The target is a ferredoxin from cyanobacteria of the order Nostocales: MGNIKFVKENKEIIAADGANLRLKAIQNGIDIYTIFGKMTNCGGYGQCGTCIVEVVEGIDNLSPRTDVENKKLKKKPENYRLACQTLVNGPVSVVTKP

The starting design is a helical minibinder of 85 residues: GFKSERELYRAMRRIARDTVDRIRRDVDDDDDDEKKRRYLRRLARRVRRLVRRNSPNNPLQQQFAREFIEFALDNPDIFIDMFRQ

Computed backbone of the complex, before any changes:
Amino acid sequence: MGNIKFVKENKEIIAADGANLRLKAIQNGIDIYTIFGKMTNCGGYGQCGTCIVEVVEGIDNLSPRTDVENKKLKKKPENYRLACQTLVNGPVSVVTKP
Amino acid sequence: GFKSERELYRAMRRIARDTVDRIRRDVDDDDDDEKKRRYLRRLARRVRRLVRRNSPNNPLQQQFAREFIEFALDNPDIFIDMFRQ
Repeated sequence: MGNIKFVKENKEIIAADGANLRLKAIQNGIDIYTIFGKMTNCGGYGQCGTCIVEVVEGIDNLSPRTDVENKKLKKKPENYRLACQTLVNGPVSVVTKP
Repeated sequence: GFKSERELYRAMRRIARDTVDRIRRDVDDDDDDEKKRRYLRRLARRVRRLVRRNSPNNPLQQQFAREFIEFALDNPDIFIDMFRQ
């Protein structure tokens, strides 16, 4: 159990271990998508690559990067994740639309 | 002008698919980021022209086009894969 802090939104959300970051953001009114992202997202299956977040604290509390993330984010820093591919297992702070 | 953001998106998507087709034909080295960016800068100019001509007084459509361009320039490989087909 741990807090997910959305830095830009100044909002903390309590999540059980294994919570999907994208779903928790949507369920709690966090605007994780730009207009472009809303038009193009894949519904959370990782195919579109538009749910990008930057992890600023607690990266070790997240599930490992998936093969999809490694492919789509290969030219991005290791603290960039796809929210739809990210499970939260402890405290974490993230920046949406980095 | 465009009647909806979806109509604008369809027009930008056509530009994107054309640009990505050109990248696939002309950029032999997948790691040649500078050559990819030259094509994506051309895309940006085409999208800006599209919006200037069709949406000069529509802030929402102007913001959408900026986001489209910014994503393409910030995430070229994701953008290329997105519009490959």

The site has a hydrophobic part and a charged part. A target helix presents Ile35, Phe36, Met39 and Thr40, which the binder meets mainly with its third helix, joined by its first and fourth. Beyond the target's loop residues Gly49 and Thr50 lies a basic stretch of Lys72, Lys74, Lys75 and Lys76, faced by several binder aspartates. All structures and changes in binding described here come from computation, and none has been measured.

Each candidate is made from, and compared with, the best design so far, called the baseline. The first carries Phe64Met, in the binder's third helix, where the phenylalanine rests against target Ile35, Phe36 and Met39. Its predicted affinity is similar to that of the baseline. Methionine keeps the contacts with Ile35 and Met39 but loses Phe36, which binder Tyr9 now reaches, and binder Asp31 gains a salt bridge to target Lys75. These changes may offset one another, and the mutation is not kept.

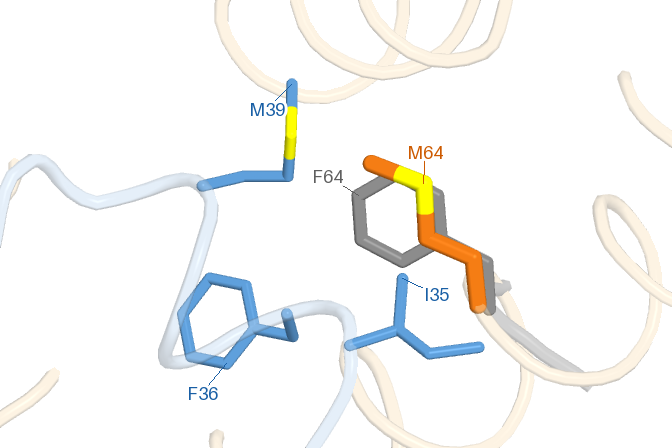
Phe64Met beside target Ile35, Phe36 and Met39, with the old side chain in gray, the new one in orange and target residues in blue. The close-ups each come from a single predicted structure, whose polar contacts are dashed; the text goes by what most predictions agree on, which may be fewer bonds.

One turn along the same helix, Phe68Met replaces a ring that lies against target Phe36. Predicted binding comes out about equal to the baseline, which stands. Methionine still meets Phe36, suggesting that this contact does not need two aromatic rings. Binder Asp33 gains packing against target Lys75, while binder Tyr9 and Glu67 lose theirs against target Thr40 and Ile35, respectively.

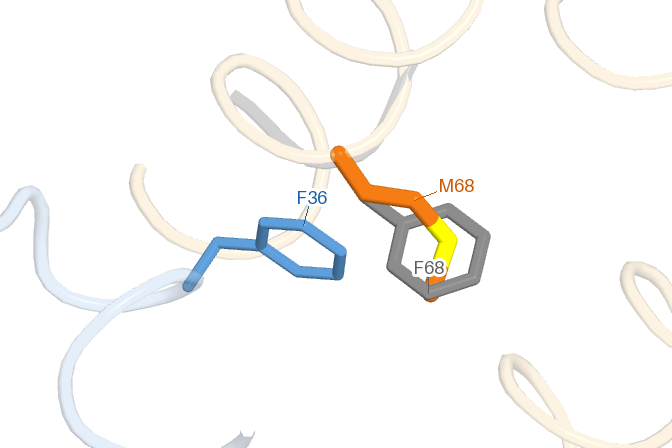
Phe68Met beside target Phe36.

Ile78Gln alters a fourth-helix residue that sits against target Gly49 and Lys72. In short, the prediction is likely worse binding. The candidate cannot be placed reliably on the target, so its contacts are unknown. Isoleucine suits a surface of glycine backbone and lysine methylene groups, and an amide there plausibly gives up water without finding hydrogen-bond partners.

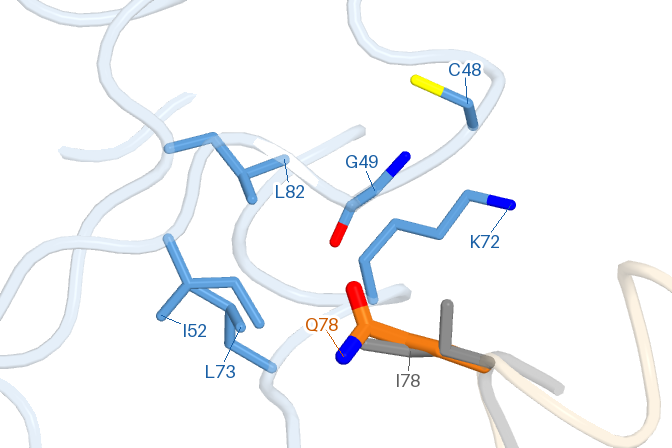
Ile78Gln among target Cys48, Gly49, Ile52, Lys72, Leu73 and Leu82.

Tyr39His changes a residue in the binder's second helix that has no consistent contact with the target. The model reports unaltered binding. Histidine makes no lasting contact either, as expected of a position outside the interface, and tyrosine stays.

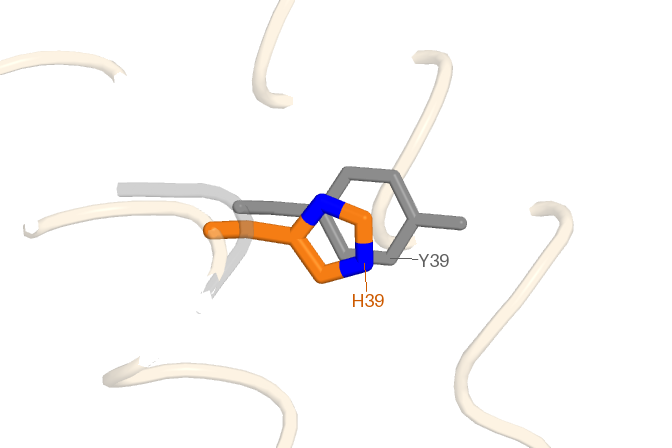
Tyr39His on the binder, with no target residue near enough to draw.

Leu60Phe enlarges a third-helix side chain that touches target Ile35. The variant's computed affinity is close to the baseline's. Phenylalanine meets the same isoleucine and finds no further partner, so the extra hydrophobic surface appears to go unused. Leucine is retained.

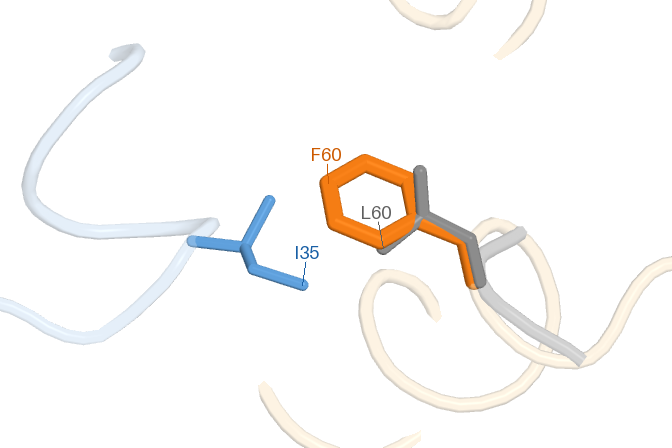
Leu60Phe beside target Ile35.

Next to it in the binder, Gln61His replaces a glutamine with no regular partner on the target. Modelled binding comes out about level with the baseline. Histidine likewise stays out of the interface, and the loss of a salt bridge between binder Asp30 and target Lys74 has no evident cost. The starting design remains the baseline.

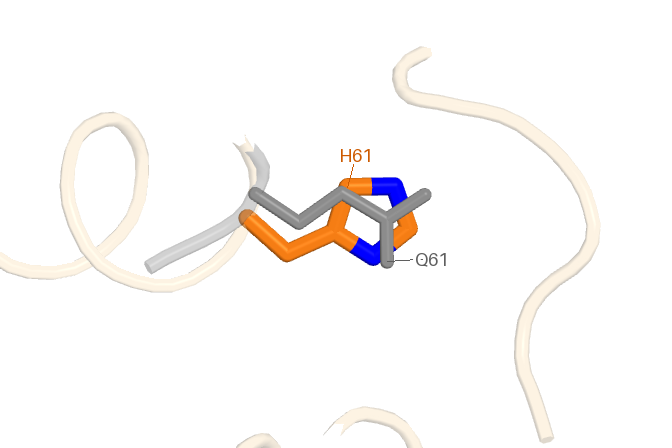
Gln61His on the binder, with no target residue within drawing distance.

Glu5Leu lies in the first helix, where the glutamate only grazes target Met39. The prediction, in brief, is likely better binding. Leucine settles against Met39, although the salt bridge from binder Asp30 to target Lys74 is again absent. A nonpolar side chain is probably a better neighbor for methionine than a carboxylate, which prefers to stay hydrated. Glu5Leu is carried forward in the new baseline.

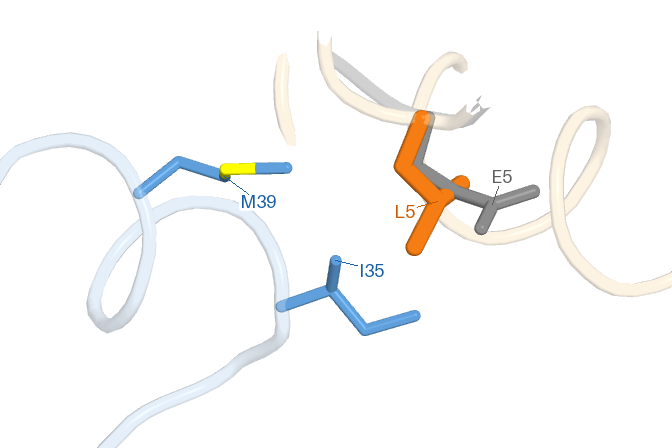
Glu5Leu beside target Ile35 and Met39.

Phe64Tyr adds a hydroxyl to the binder ring that contacts target Ile35, Phe36 and Met39. The model returns impaired binding. Tyrosine keeps those partners, but binder Leu60 parts from Ile35. The hydroxyl may be awkward to accommodate in these nonpolar surroundings, through either its polarity or its added length.

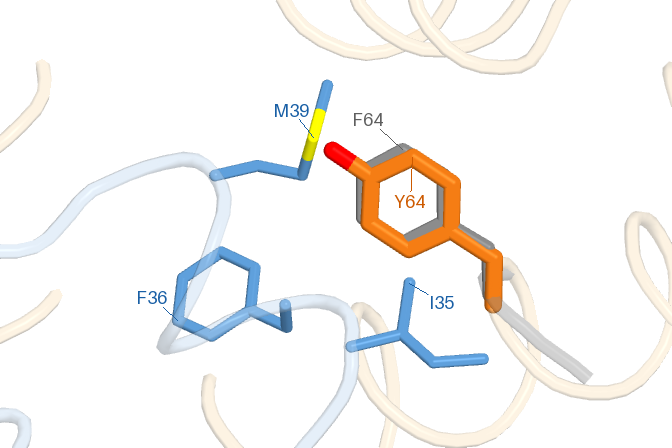
Phe64Tyr against target Ile35, Phe36 and Met39.

Glu67Asp shortens a third-helix side chain that lies against target Thr34 and Ile35 and hydrogen-bonds to the backbone of Ile35 and Phe36. Predicted affinity is similar to the baseline's, and glutamate stays. Aspartate retains the Thr34 contact and the hydrogen bond to Ile35, while binder Leu60 and Met82 lose touch with target Ile35 and Thr40, respectively. Backbone NH groups at the start of a helix are good partners for a carboxylate, and the shorter acid apparently still serves them well enough.

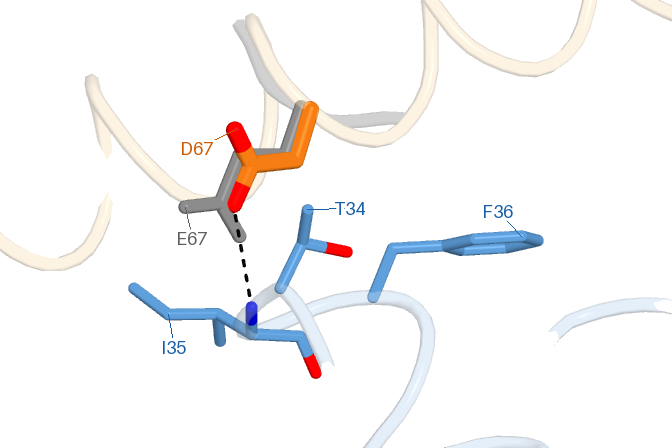
Glu67Asp beside target Thr34, Ile35 and Phe36.

In the fourth helix, Phe83Lys replaces a ring that just brushes target Phe36. The short verdict is that predicted binding is likely worse. Lysine finds no stable partner on the target, and neighboring binder Met82 loses its contact with target Thr40. So light an original contact hardly explains the result; the ring may also support the binder's own packing.

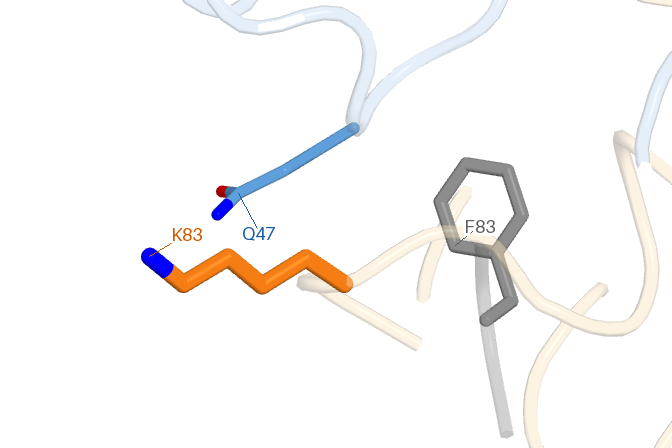
Phe83Lys near target Gln47, with the old binder laid onto the new pose.

Glu67Lys reverses the charge of the binder residue that hydrogen-bonds to the backbone of target Ile35 and Phe36. The model's output is impaired binding. No dependable arrangement of the complex emerges, so the reason must be inferred from chemistry. An ammonium group cannot accept hydrogen bonds from backbone NH groups, and a positive charge is generally unfavorable at the amino end of a helix.

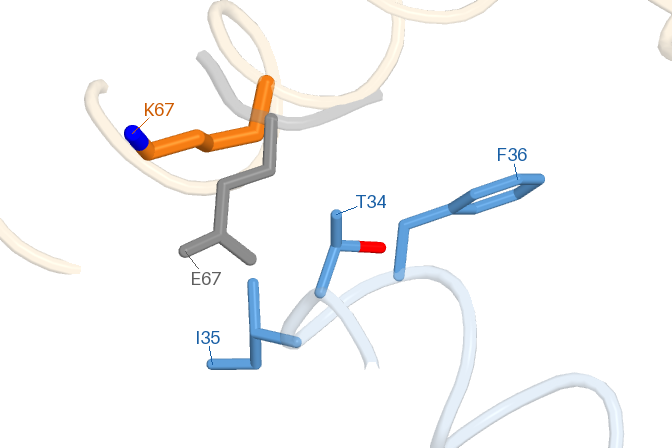
Glu67Lys with target Thr34, Ile35 and Phe36.

Met82Ser changes a fourth-helix residue that spans target Phe36 and Thr40. Computed binding comes out weaker than for the baseline. Serine makes no persistent contact with the target, and binder Leu60 also leaves target Ile35. The small polar side chain probably cannot fill the space that methionine occupies.

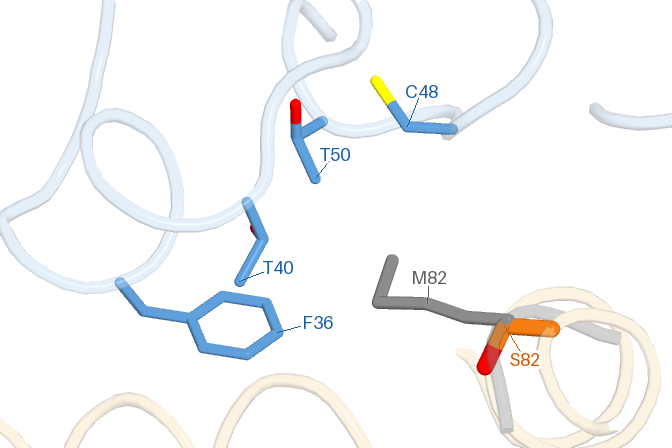
Met82Ser among target Phe36, Thr40, Cys48 and Thr50.

Phe64Ile puts a branched aliphatic residue in place of the ring against target Ile35, Phe36 and Met39. In short, no change in predicted binding is likely. Isoleucine reaches only Ile35, and the binder shifts on the target. Binder Tyr9 trades target Thr40 for Lys38 and Met39, binder Met12 also reaches Met39, and binder Leu60 and Gln63 release Ile35. The new first-helix contacts may make up for those lost, and the baseline is unchanged.

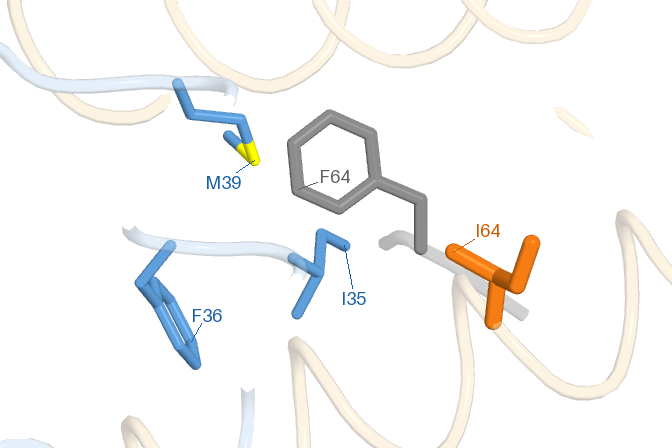
Phe64Ile beside target Ile35, Phe36 and Met39.

Phe64Met is now made in the baseline containing Leu5, again replacing the ring that meets target Ile35, Phe36 and Met39. The model reports improved binding. Methionine keeps all of these partners, and binder Tyr9 adds contacts with Phe36 and Met39. Binder Asp30 regains its salt bridge to target Lys74, while binder Leu60 loses Ile35. Since the same mutation is neutral in the starting design, its value seems to depend on Leu5, perhaps because a flexible chain fits well beside the leucine around Met39. Met64 joins the baseline.

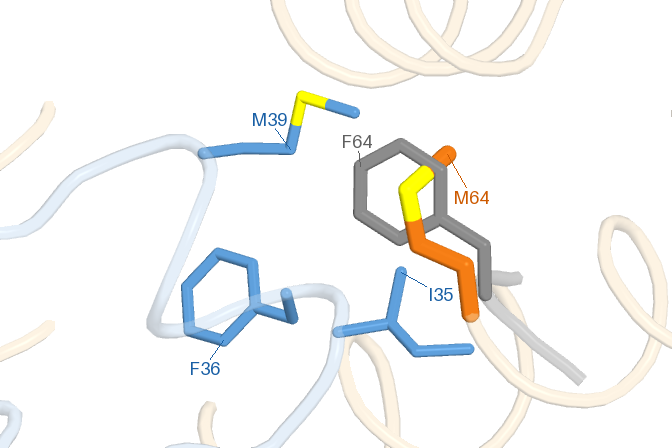
Phe64Met with target Ile35, Phe36 and Met39.

Ile78Asp places a carboxylate where the binder's isoleucine meets target Gly49 and Lys72. This variant's predicted affinity is far lower than the baseline's. Its position on the target is too uncertain for contacts to be assigned. Together with the glutamine result, this suggests that the position needs a nonpolar side chain, and that a nearby lysine does not repay the cost of stripping water from a charge.

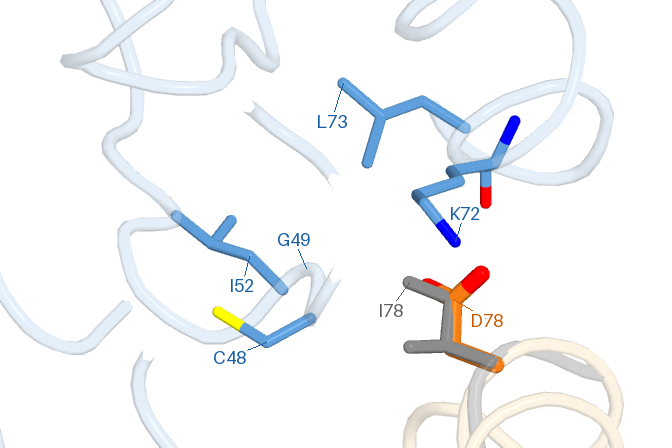
Ile78Asp laid onto the earlier design's pose, among target Cys48, Gly49, Ile52, Lys72 and Leu73.

Phe68Met, which replaces a ring resting on target Phe36, is next combined with Leu5 and Met64. Predicted binding comes out stronger than for the baseline. Methionine preserves the Phe36 contact, binder Phe83 now packs against Phe36 as well, and binder Leu5 extends to target Ile35. The slimmer side chain may let its neighbors close around the target helix, a benefit not seen in the starting design. Met68 is carried forward.

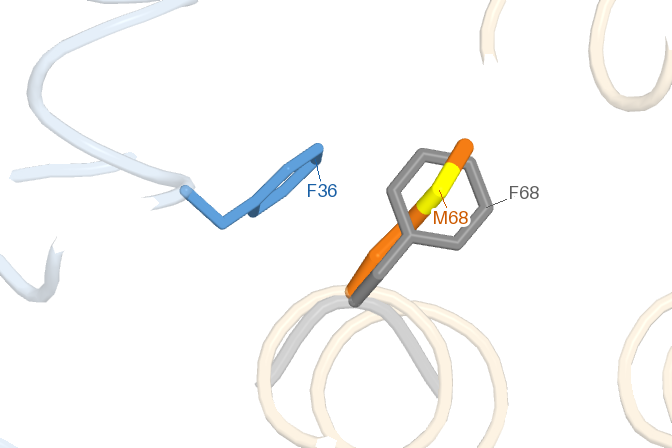
Phe68Met with target Phe36.

Asn75Thr lies in the loop between the binder's third and fourth helices, where asparagine hydrogen-bonds to target Lys76. The prediction, briefly, is likely worse binding. Threonine only skims target Ile52 and Lys76, and the hydrogen bond is gone. Its hydroxyl probably lacks the reach or orientation of the amide, so asparagine stays.

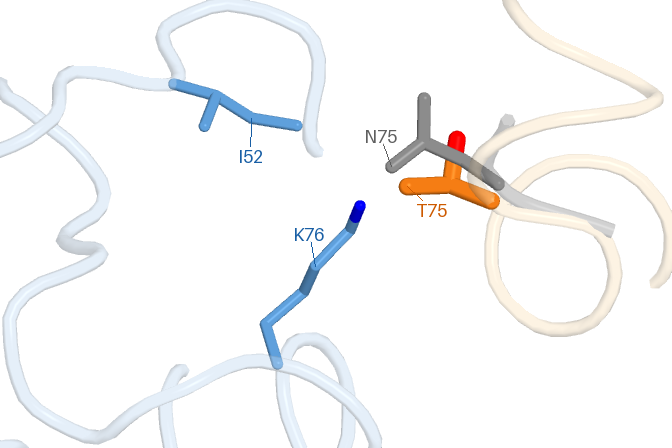
Asn75Thr beside target Ile52 and Lys76.

Glu67Phe puts an aromatic ring in place of the binder carboxylate that sits by target Thr34 and bonds to the backbone of Ile35 and Phe36. The model gives impaired binding. The ring lies against target Asp31, Tyr33 and Ile35, but the backbone hydrogen bonds disappear. Binder Asp30 and Asp31 take over from Asp33 at target Lys75, while binder Tyr9 and Gln63 lose target Phe36 and Ile35, respectively. The new contacts apparently cannot substitute for an acceptor at the start of the target helix, and the mutation is not kept.

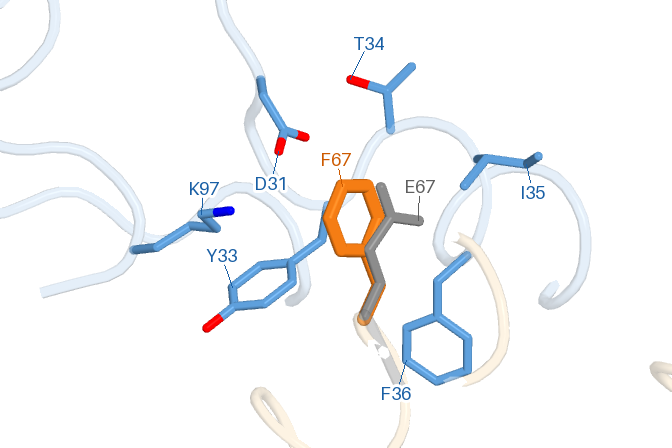
Glu67Phe among target Asp31, Tyr33, Thr34, Ile35, Phe36 and Lys97, with the old binder laid onto the new pose.

The best design overall combines Glu5Leu, Phe64Met and Phe68Met. It is predicted to bind far better than the starting design, and its interface is modelled with confidence.

Its sequence is: GFKSLRELYRAMRRIARDTVDRIRRDVDDDDDDEKKRRYLRRLARRVRRLVRRNSPNNPLQQQMAREMIEFALDNPDIFIDMFRQ

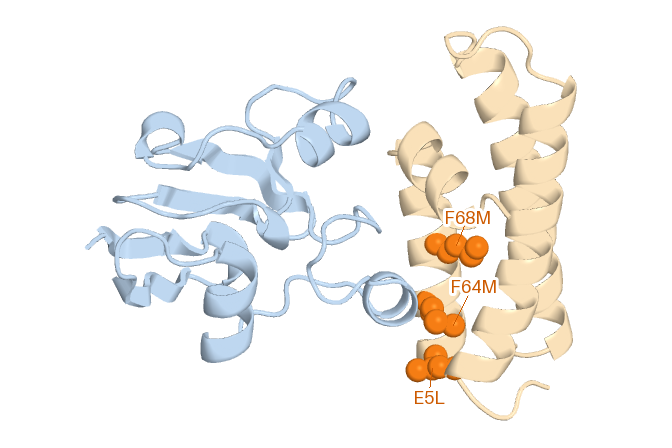
The whole final complex, with the target in pale blue, the binder in pale orange and the side chains that differ from the start as orange spheres.

The predictions favor a binder that surrounds target Ile35, Phe36, Met39 and Thr40 with largely nonpolar side chains, here Leu5, Tyr9, Met64, Met68, Met82 and Phe83. Fit seems to matter more than size. Methionine is preferred to phenylalanine at binder position 64 once Leu5 is present, and at 68 with both Leu5 and Met64 in place, whereas a larger residue at 60 adds nothing. Binder position 78 favors the nonpolar isoleucine against target Gly49 and Lys72.

Among polar contacts, the predictions favor a carboxylate at binder position 67, from either glutamate or aspartate, to meet the backbone at the start of the target helix, and asparagine at 75 to hydrogen-bond with target Lys76. Binder Asp33 and Asp77 pair with target Lys75, though no candidate tests them directly. The binder substitutions predicted to weaken binding, and so best avoided, are tyrosine at 64, a basic or aromatic residue at 67, threonine at 75, serine at 82, lysine at 83, and a polar or, above all, acidic residue at 78.